Substitutions in a minibinder against a DUF3806 domain protein

The target is a DUF3806 domain-containing protein from Mycobacteriaceae.

Target sequence: MRLPARPDPEHAAELAQRAAAGARNVDGIELDYTPASLALVDDILERFREPGSDALAETIFVFGCYIGEVMVRNAGYEWVDTPTELARHLGPLTVYRACTATHASPIWKAFKRVDNGQVDNIAYFYQIFTDTERGD

Starting binder sequence: NINFEEKDLKFKNVEEASVFFADVYDRLKDLSEEERFEVLVTIAKHSKSKNKILRRALRNFLAQHYSNKDIAEFKEEAKKQ

In silico complex, binder last:
Amino acid sequence: MRLPARPDPEHAAELAQRAAAGARNVDGIELDYTPASLALVDDILERFREPGSDALAETIFVFGCYIGEVMVRNAGYEWVDTPTELARHLGPLTVYRACTATHASPIWKAFKRVDNGQVDNIAYFYQIFTDTERGD
Amino acid sequence: NINFEEKDLKFKNVEEASVFFADVYDRLKDLSEEERFEVLVTIAKHSKSKNKILRRALRNFLAQHYSNKDIAEFKEEAKKQ
């Protein structure tokens, strides 16, 4: 996989911006980094199912970074290098929120959304990982 | 053969619990499809746990790795037990 920047905490927002630029230039879709924009990301990822995640891995990765950046800007997350114990399950780059001590991989969820379809929709993922309440 | 009783579910914080579930996820690879389903159903019983650390980590784990359909199936089967 060849990405336009290193996939690390310093460059994750730049990768997210590449997804937003692609949505505008190729799809005519304005991604504004609001939680509501994640419905548009779901629509975009649905179209990636025909080519598949092997063919579009770099593109899906940067849309995963966009989802993560929405979490950073709206829900108190920060980009981090994934702790060693979690990296083989979440990948090397995750978002972390200290108030809930939570690591999440929007990048891997974007791949699942493409591979599995609407059952892995981004809105549910976002809801669960941005919930600060005690229970369901 | 995997058993998730109270002594195995005492965690200092959500991150520690998340590491536990990551290890469980790795070990699920070694199970038959039937055994894997049974483990996930057993885990899903804790979705409504009063243990906030456990509940949070479990919800995160399920939402990260499984579909809404799978999660609903695990929870529905857990209610039957």

All structures and binding effects here are model predictions, and experiments might show otherwise.

What does A63L do to the starting binder, the first template? A63, in helix 3, rests against target I128, and its backbone hydrogen-bonds to target K109. The mutant is expected to be a weaker binder, so the template stays. Leucine keeps both contacts and reaches target Y124 and F129, but binder Q64 loses its packing against F129. The larger side chain may gain its contacts at its neighbor's expense.

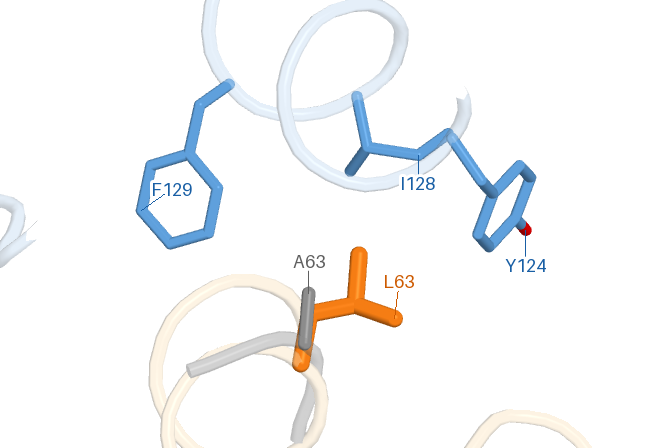
A63L beside target Y124, I128 and F129, with the old side chain gray, the new one orange and target residues blue. The close-ups each come from a single predicted structure, whose polar contacts are dashed; the text follows the consensus of the predictions, so the two can differ.

How does A63V/N68K compare? Here the alanine beside target I128 changes along with N68 in helix 4, which touches target Y124 and shares a backbone hydrogen bond with target V119. The pair is predicted to be neutral and is not kept. Lysine preserves the contacts of N68, while valine adds target Y124, F125 and F129. Binder Q64 again loses F129, so that loss alone seems insufficient to explain the leucine result. Valine may simply fit more easily.

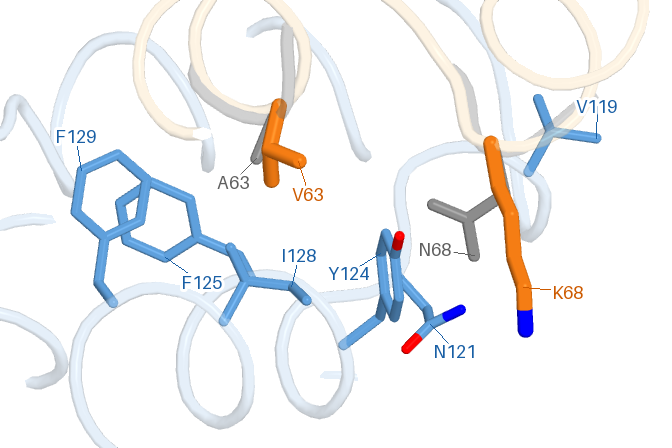
A63V/N68K with target V119, Y124, F125, I128 and F129.

What happens with H65W/S67Q? H65, at the end of helix 3, lies against target H89 and hydrogen-bonds through its backbone to target K112, while S67 in the following loop touches target V119. The calculation strongly disfavors this mutant, and it is dropped. No reliable bound arrangement emerges, so the new contacts are unknown. Added bulk may crowd this turn, though either substitution could be responsible.

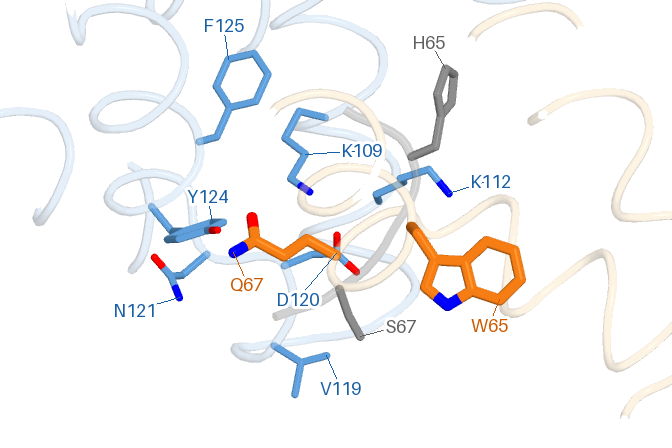
H65W/S67Q laid onto the template's pose, near target K109, K112, V119 and Y124.

What is the effect of D26H? D26, in helix 1, forms a salt bridge with target R88 and both touches and hydrogen-bonds to target H89. Predicted binding is about the same, and the template is unchanged. Histidine gives up the polar bonds but lies against both residues, which suggests that packing can stand in for the charge pair.

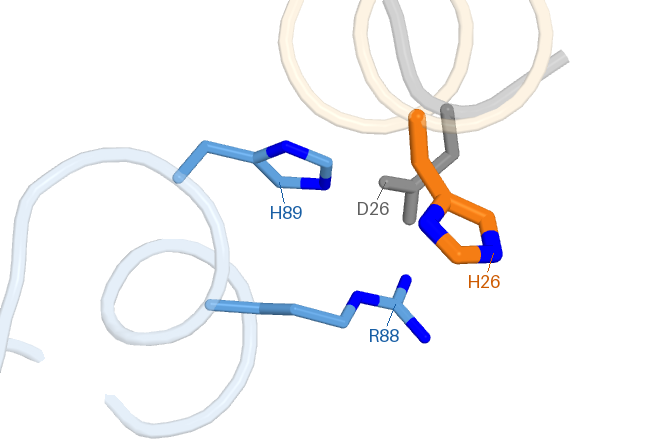
D26H next to target R88 and H89.

How does Y25L fare? Y25, also in helix 1, sits against target H89. The substitution is predicted to be beneficial, and this mutant becomes the template. Leucine still meets H89, while binder A22 stops packing there and binder K69 gains contact with target V119. A smaller hydrophobic side chain may let the binder settle more comfortably across the site.

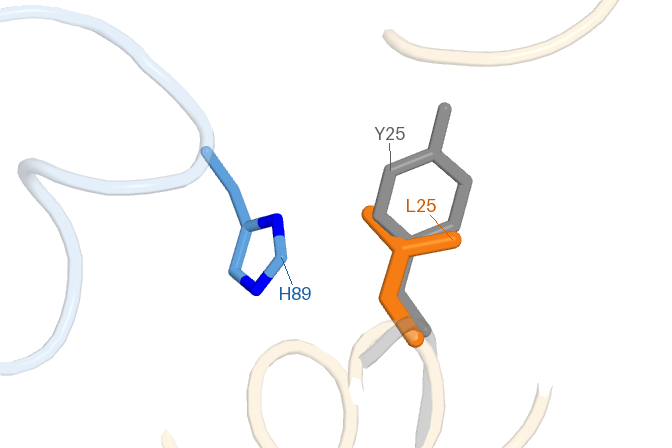
Y25L next to target H89.

What follows from R56Y/Q64H, both in helix 3? R56 forms a salt bridge with target E133, hydrogen-bonds to the backbone of target D131 and lies near the like charge of target R97. Q64 fits against target L90, S105 and F129 and bonds to the S105 backbone. The mutant is expected to be a much weaker binder and is set aside. Tyrosine keeps the D131 bond and touches target T100 but loses the salt bridge, while histidine retains most of the glutamine's contacts. The lost charge or a poorly fitting ring at 64 could be the cause.

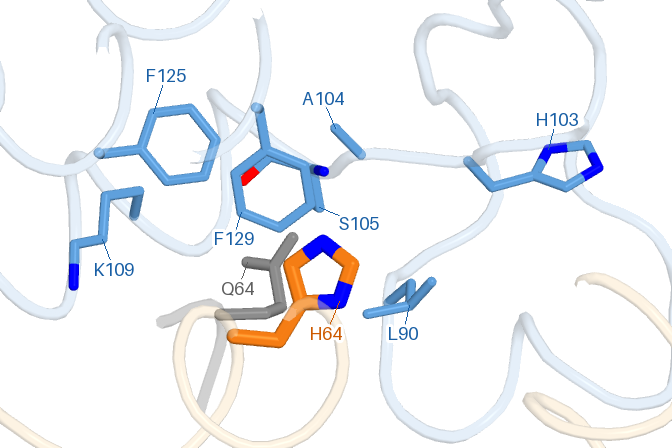
Q64H among target L90, S105, F125 and F129.

What about S18N/L25V in helix 1? S18 only grazes target L86, and L25 contacts target H89. The calculation disfavors the pair, leaving the template as it is. Both new residues keep those same relationships, but binder V14 loses target A101 and binder R56 loses its bond to target D131. Valine may be too short or asparagine too large, and the local contacts do not settle which.

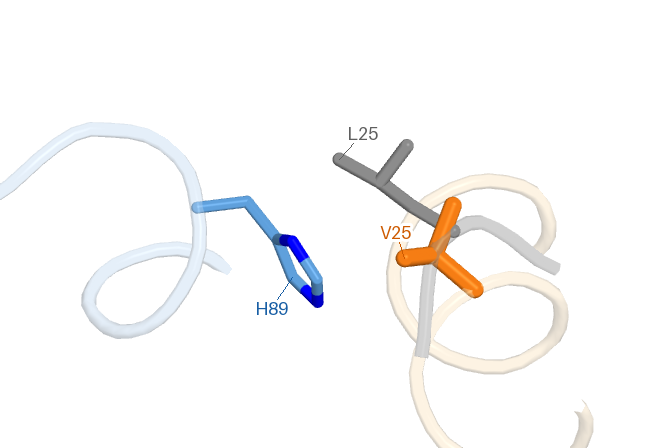
L25V beside target H89.

How does the binder respond to Y66D? In the template, Y66 sits in the loop after helix 3 and only brushes target K109, K112 and D120. The substitution is predicted to be highly deleterious and is discarded. Aspartate remains loosely near K109 and D120, while binder V14, V19 and N60 lose contacts with target A101, E85 and T102, respectively. These distant changes suggest that the tyrosine helps hold the binder's shape, although repulsion from D120 may also contribute.

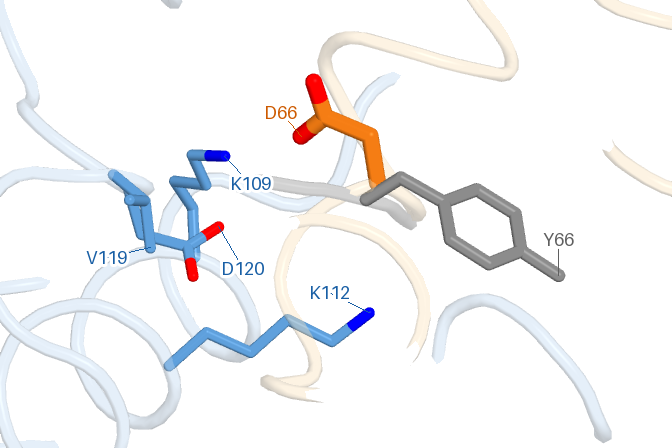
Y66D near target K109, K112, V119 and D120.

What does V19I/F74W bring? V19, in helix 1, lies against target E85 and L86, whereas F74 in helix 4 has no persistent contact with the target. This mutant is favored by the calculation and becomes the template, with Y25L retained. Isoleucine has the same partners as valine, and tryptophan stays off the interface. Binder N13 now touches target A101, and binder R56 packs against target E133. Fuller packing at 19 or better internal support at 74 is plausible, but neither substitution is tested alone.

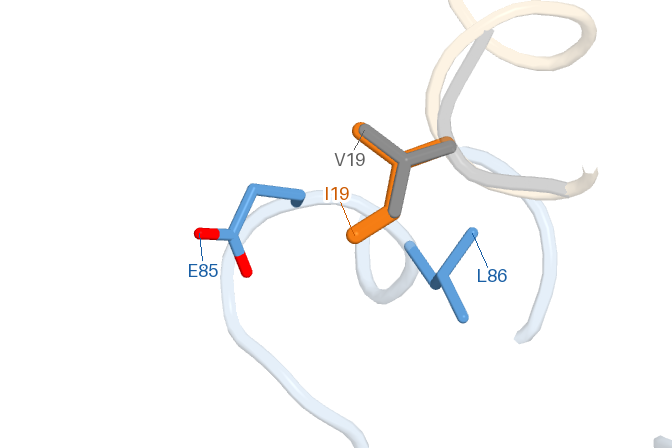
V19I against target E85 and L86.

Where does I19Q/N60S leave the design? I19 contacts target E85 and L86, and N60 in helix 3 hydrogen-bonds to target T102 and touches target F129. Weaker binding is expected, so neither substitution is kept. Glutamine loses L86, serine loses the T102 bond, and binder N13 and E15 lose their hold around target A101 and H103. A polar residue probably suits the leucine surface poorly, and serine may be too short to reach T102.

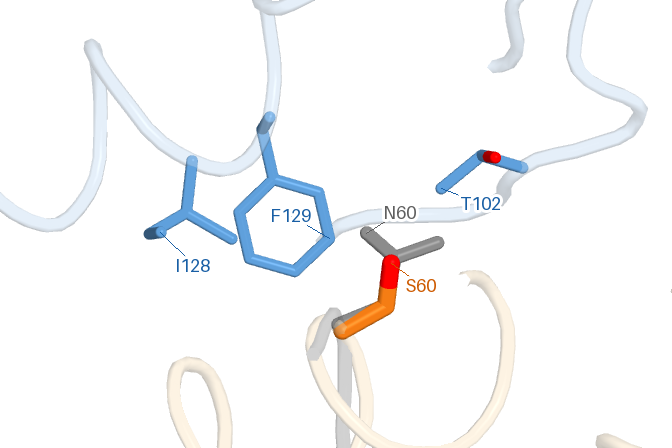
N60S with target T102, I128 and F129.

What comes of V14T/R56I? V14, in helix 1, touches target T100 and A101. In this template, R56 forms salt bridges with target D131 and E133 and bonds to the backbone of target I128. The pair is predicted to be deleterious, and the template stands. Threonine keeps A101 and bonds to the backbone of target G135, while isoleucine rests on target E133 and R134. These contacts may not make up for removing a positive charge from an acidic patch.

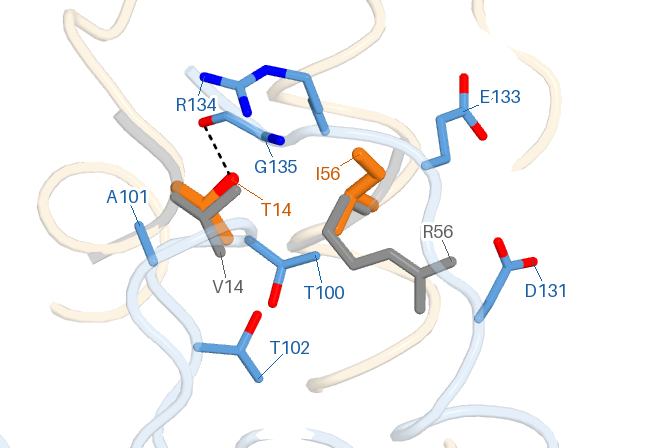
V14T/R56I near target T100, A101, D131, E133, R134 and G135.

How does I19R/A63M turn out? I19 sits against target E85 and L86, and A63 against target I128. The calculation disfavors the mutant, which is not carried forward. Arginine gains a salt bridge with E85 but leaves L86, and methionine adds target Y124 and F129. Binder N13 and E15 lose the same contacts as in the mutant containing I19Q, hinting that a hydrophobic residue at 19 helps seat helix 1. Methionine may also be too large, as leucine appears to be.

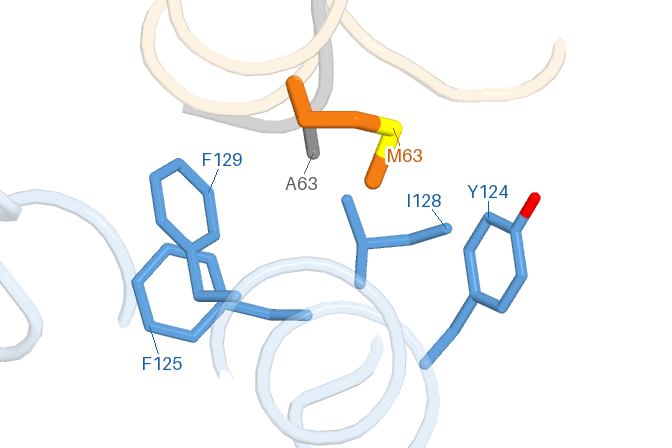
A63M beside target Y124, F125, I128 and F129.

What does S18Y do by itself? The serine in helix 1 makes only glancing contact with target L86. This mutant is expected to be a weaker binder, so serine stays. Tyrosine does pack against L86, but binder N13 and V14 lose target A101, and binder E15 leaves target H103 and approaches the like charge of target E85. There seems to be little room here, which would also fit the result with asparagine.

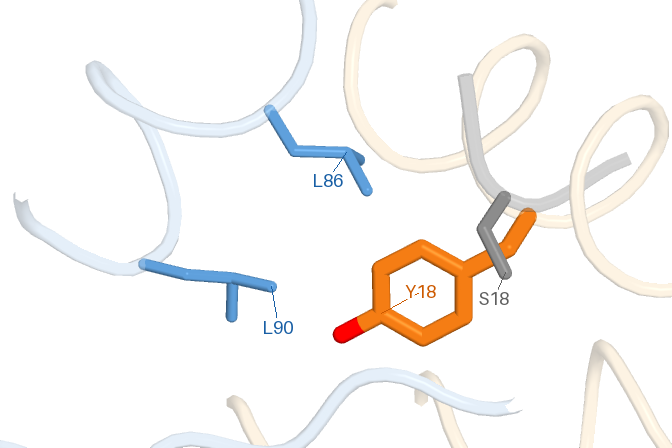
S18Y with target L86 and L90.

What is the outcome for D23E/N68W? D23 in helix 1 lightly touches target R88, while N68 lies against target V119 and Y124 and bonds to the V119 backbone. The calculation shows no clear preference, and the template is retained. Both new residues reproduce the old contacts, although binder R56 loses target E133. Position 68 probably accepts tryptophan, as it does lysine, because its hydrogen bond uses the main chain.

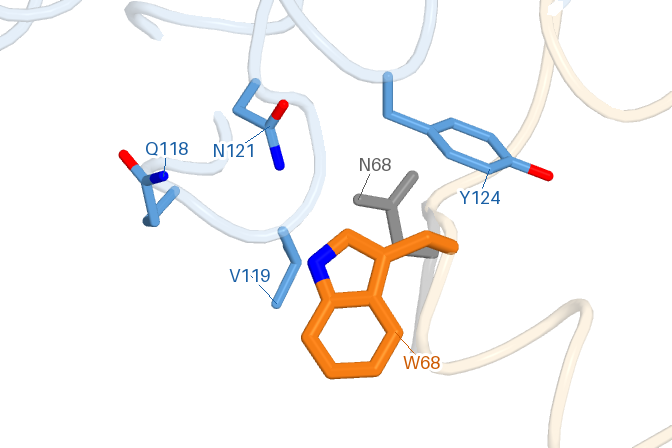
N68W near target Q118, V119, N121 and Y124.

How does D26W/K75N perform? D26 pairs with target R88 and hydrogen-bonds to target H89, while K75 in helix 4 has no regular target partner. The combination is predicted to be deleterious and is dropped. Tryptophan lies against R88 and H89 without the polar bonds, and asparagine remains off the interface. Binder N13 also loses target A101, and binder R56 loses target E133. Since histidine at 26 sheds the same bonds without penalty, the bulk of tryptophan or the change at 75 is a likelier cause.

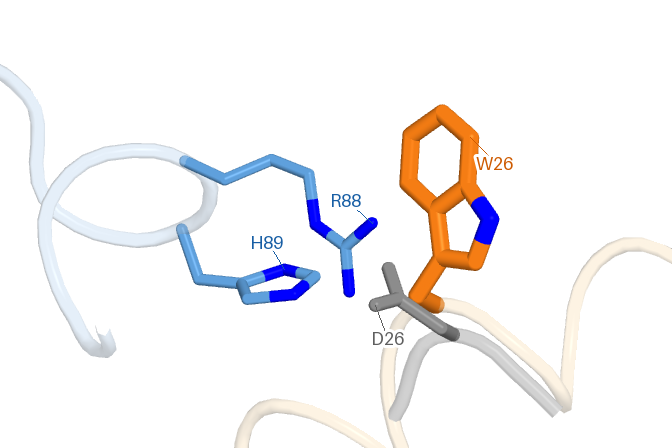
D26W beside target R88 and H89.

What results from F4L/I71V? F4, in the binder's opening loop, makes no lasting target contact, and I71 in helix 4 just grazes target Y124. The mutant is expected to be a stronger binder and becomes the template. Neither new residue steadily touches the target, and binder R56 loses its salt bridge to target E133. The contacts do not explain the gain, which might arise within the binder's own fold.

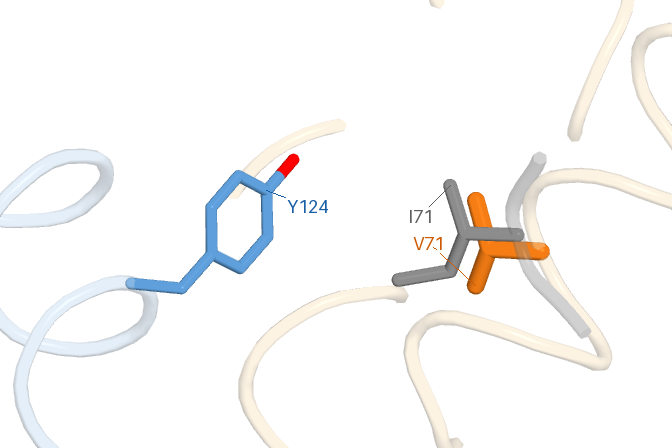
I71V near target Y124.

What happens with N60R/Q64F in helix 3? N60 now rests on target F129, and Q64 contacts target L90, S105 and F129 while bonding to the S105 backbone. The calculation heavily disfavors this mutant, and the template holds. The binder can no longer be placed reliably, so no new contacts can be assigned. Larger side chains may overfill the space around F129, in keeping with the earlier mutant that puts a ring at 64.

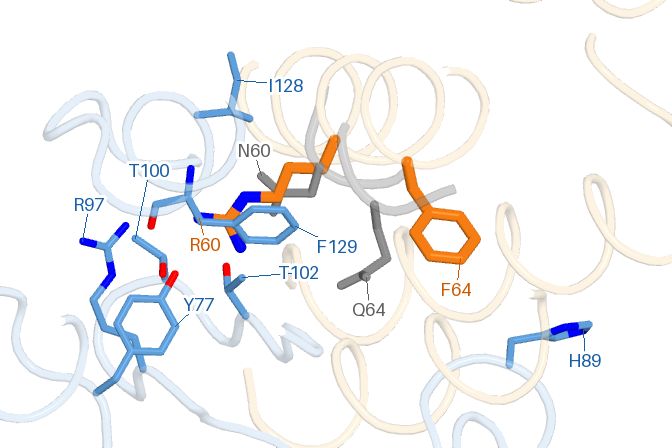
N60R/Q64F laid onto the template's pose, near target H89, R97, T102, I128 and F129.

The best design overall is F4L/V19I/Y25L/I71V/F74W. It has a confidently modelled interface and is expected to be a much stronger binder than the starting design.

Final binder sequence: NINLEEKDLKFKNVEEASIFFADVLDRLKDLSEEERFEVLVTIAKHSKSKNKILRRALRNFLAQHYSNKDVAEWKEEAKKQ

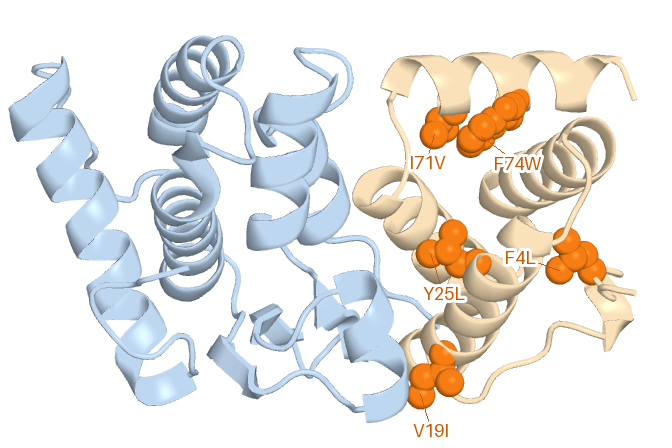
The final complex, with the target pale blue, the binder pale orange and side chains that differ from the start as orange spheres.

The predictions favor a binder that meets this target mainly through helices 1 and 3 and the turn into helix 4. In helix 1, they favor medium-sized hydrophobic side chains, with I19 against target E85 and L86 and L25 against target H89. A small residue at 18 appears to let binder N13, V14 and E15 stay against target A101 and H103. Position 26, facing target R88 and H89, takes aspartate or histidine.

In helix 3, the favored design presents R55, R56 and R59 to the acidic stretch at target D131 and E133. It keeps the amides N60 and Q64 by target F129, a small residue at 63 by target I128, and H65 by target H89. Binder Y66 is best retained despite its light contact, while position 68 tolerates varied side chains as its backbone bonds to target V119. Substitutions with little or no target contact can also help.

The predictions argue against bulk at 18 or 63 and aspartate at 66. With less certainty, because the substitutions come in pairs, they also argue against polar residues at 19, tryptophan at 26, loss of arginine at 56, rings at 64 and larger side chains at 60, 65 or 67.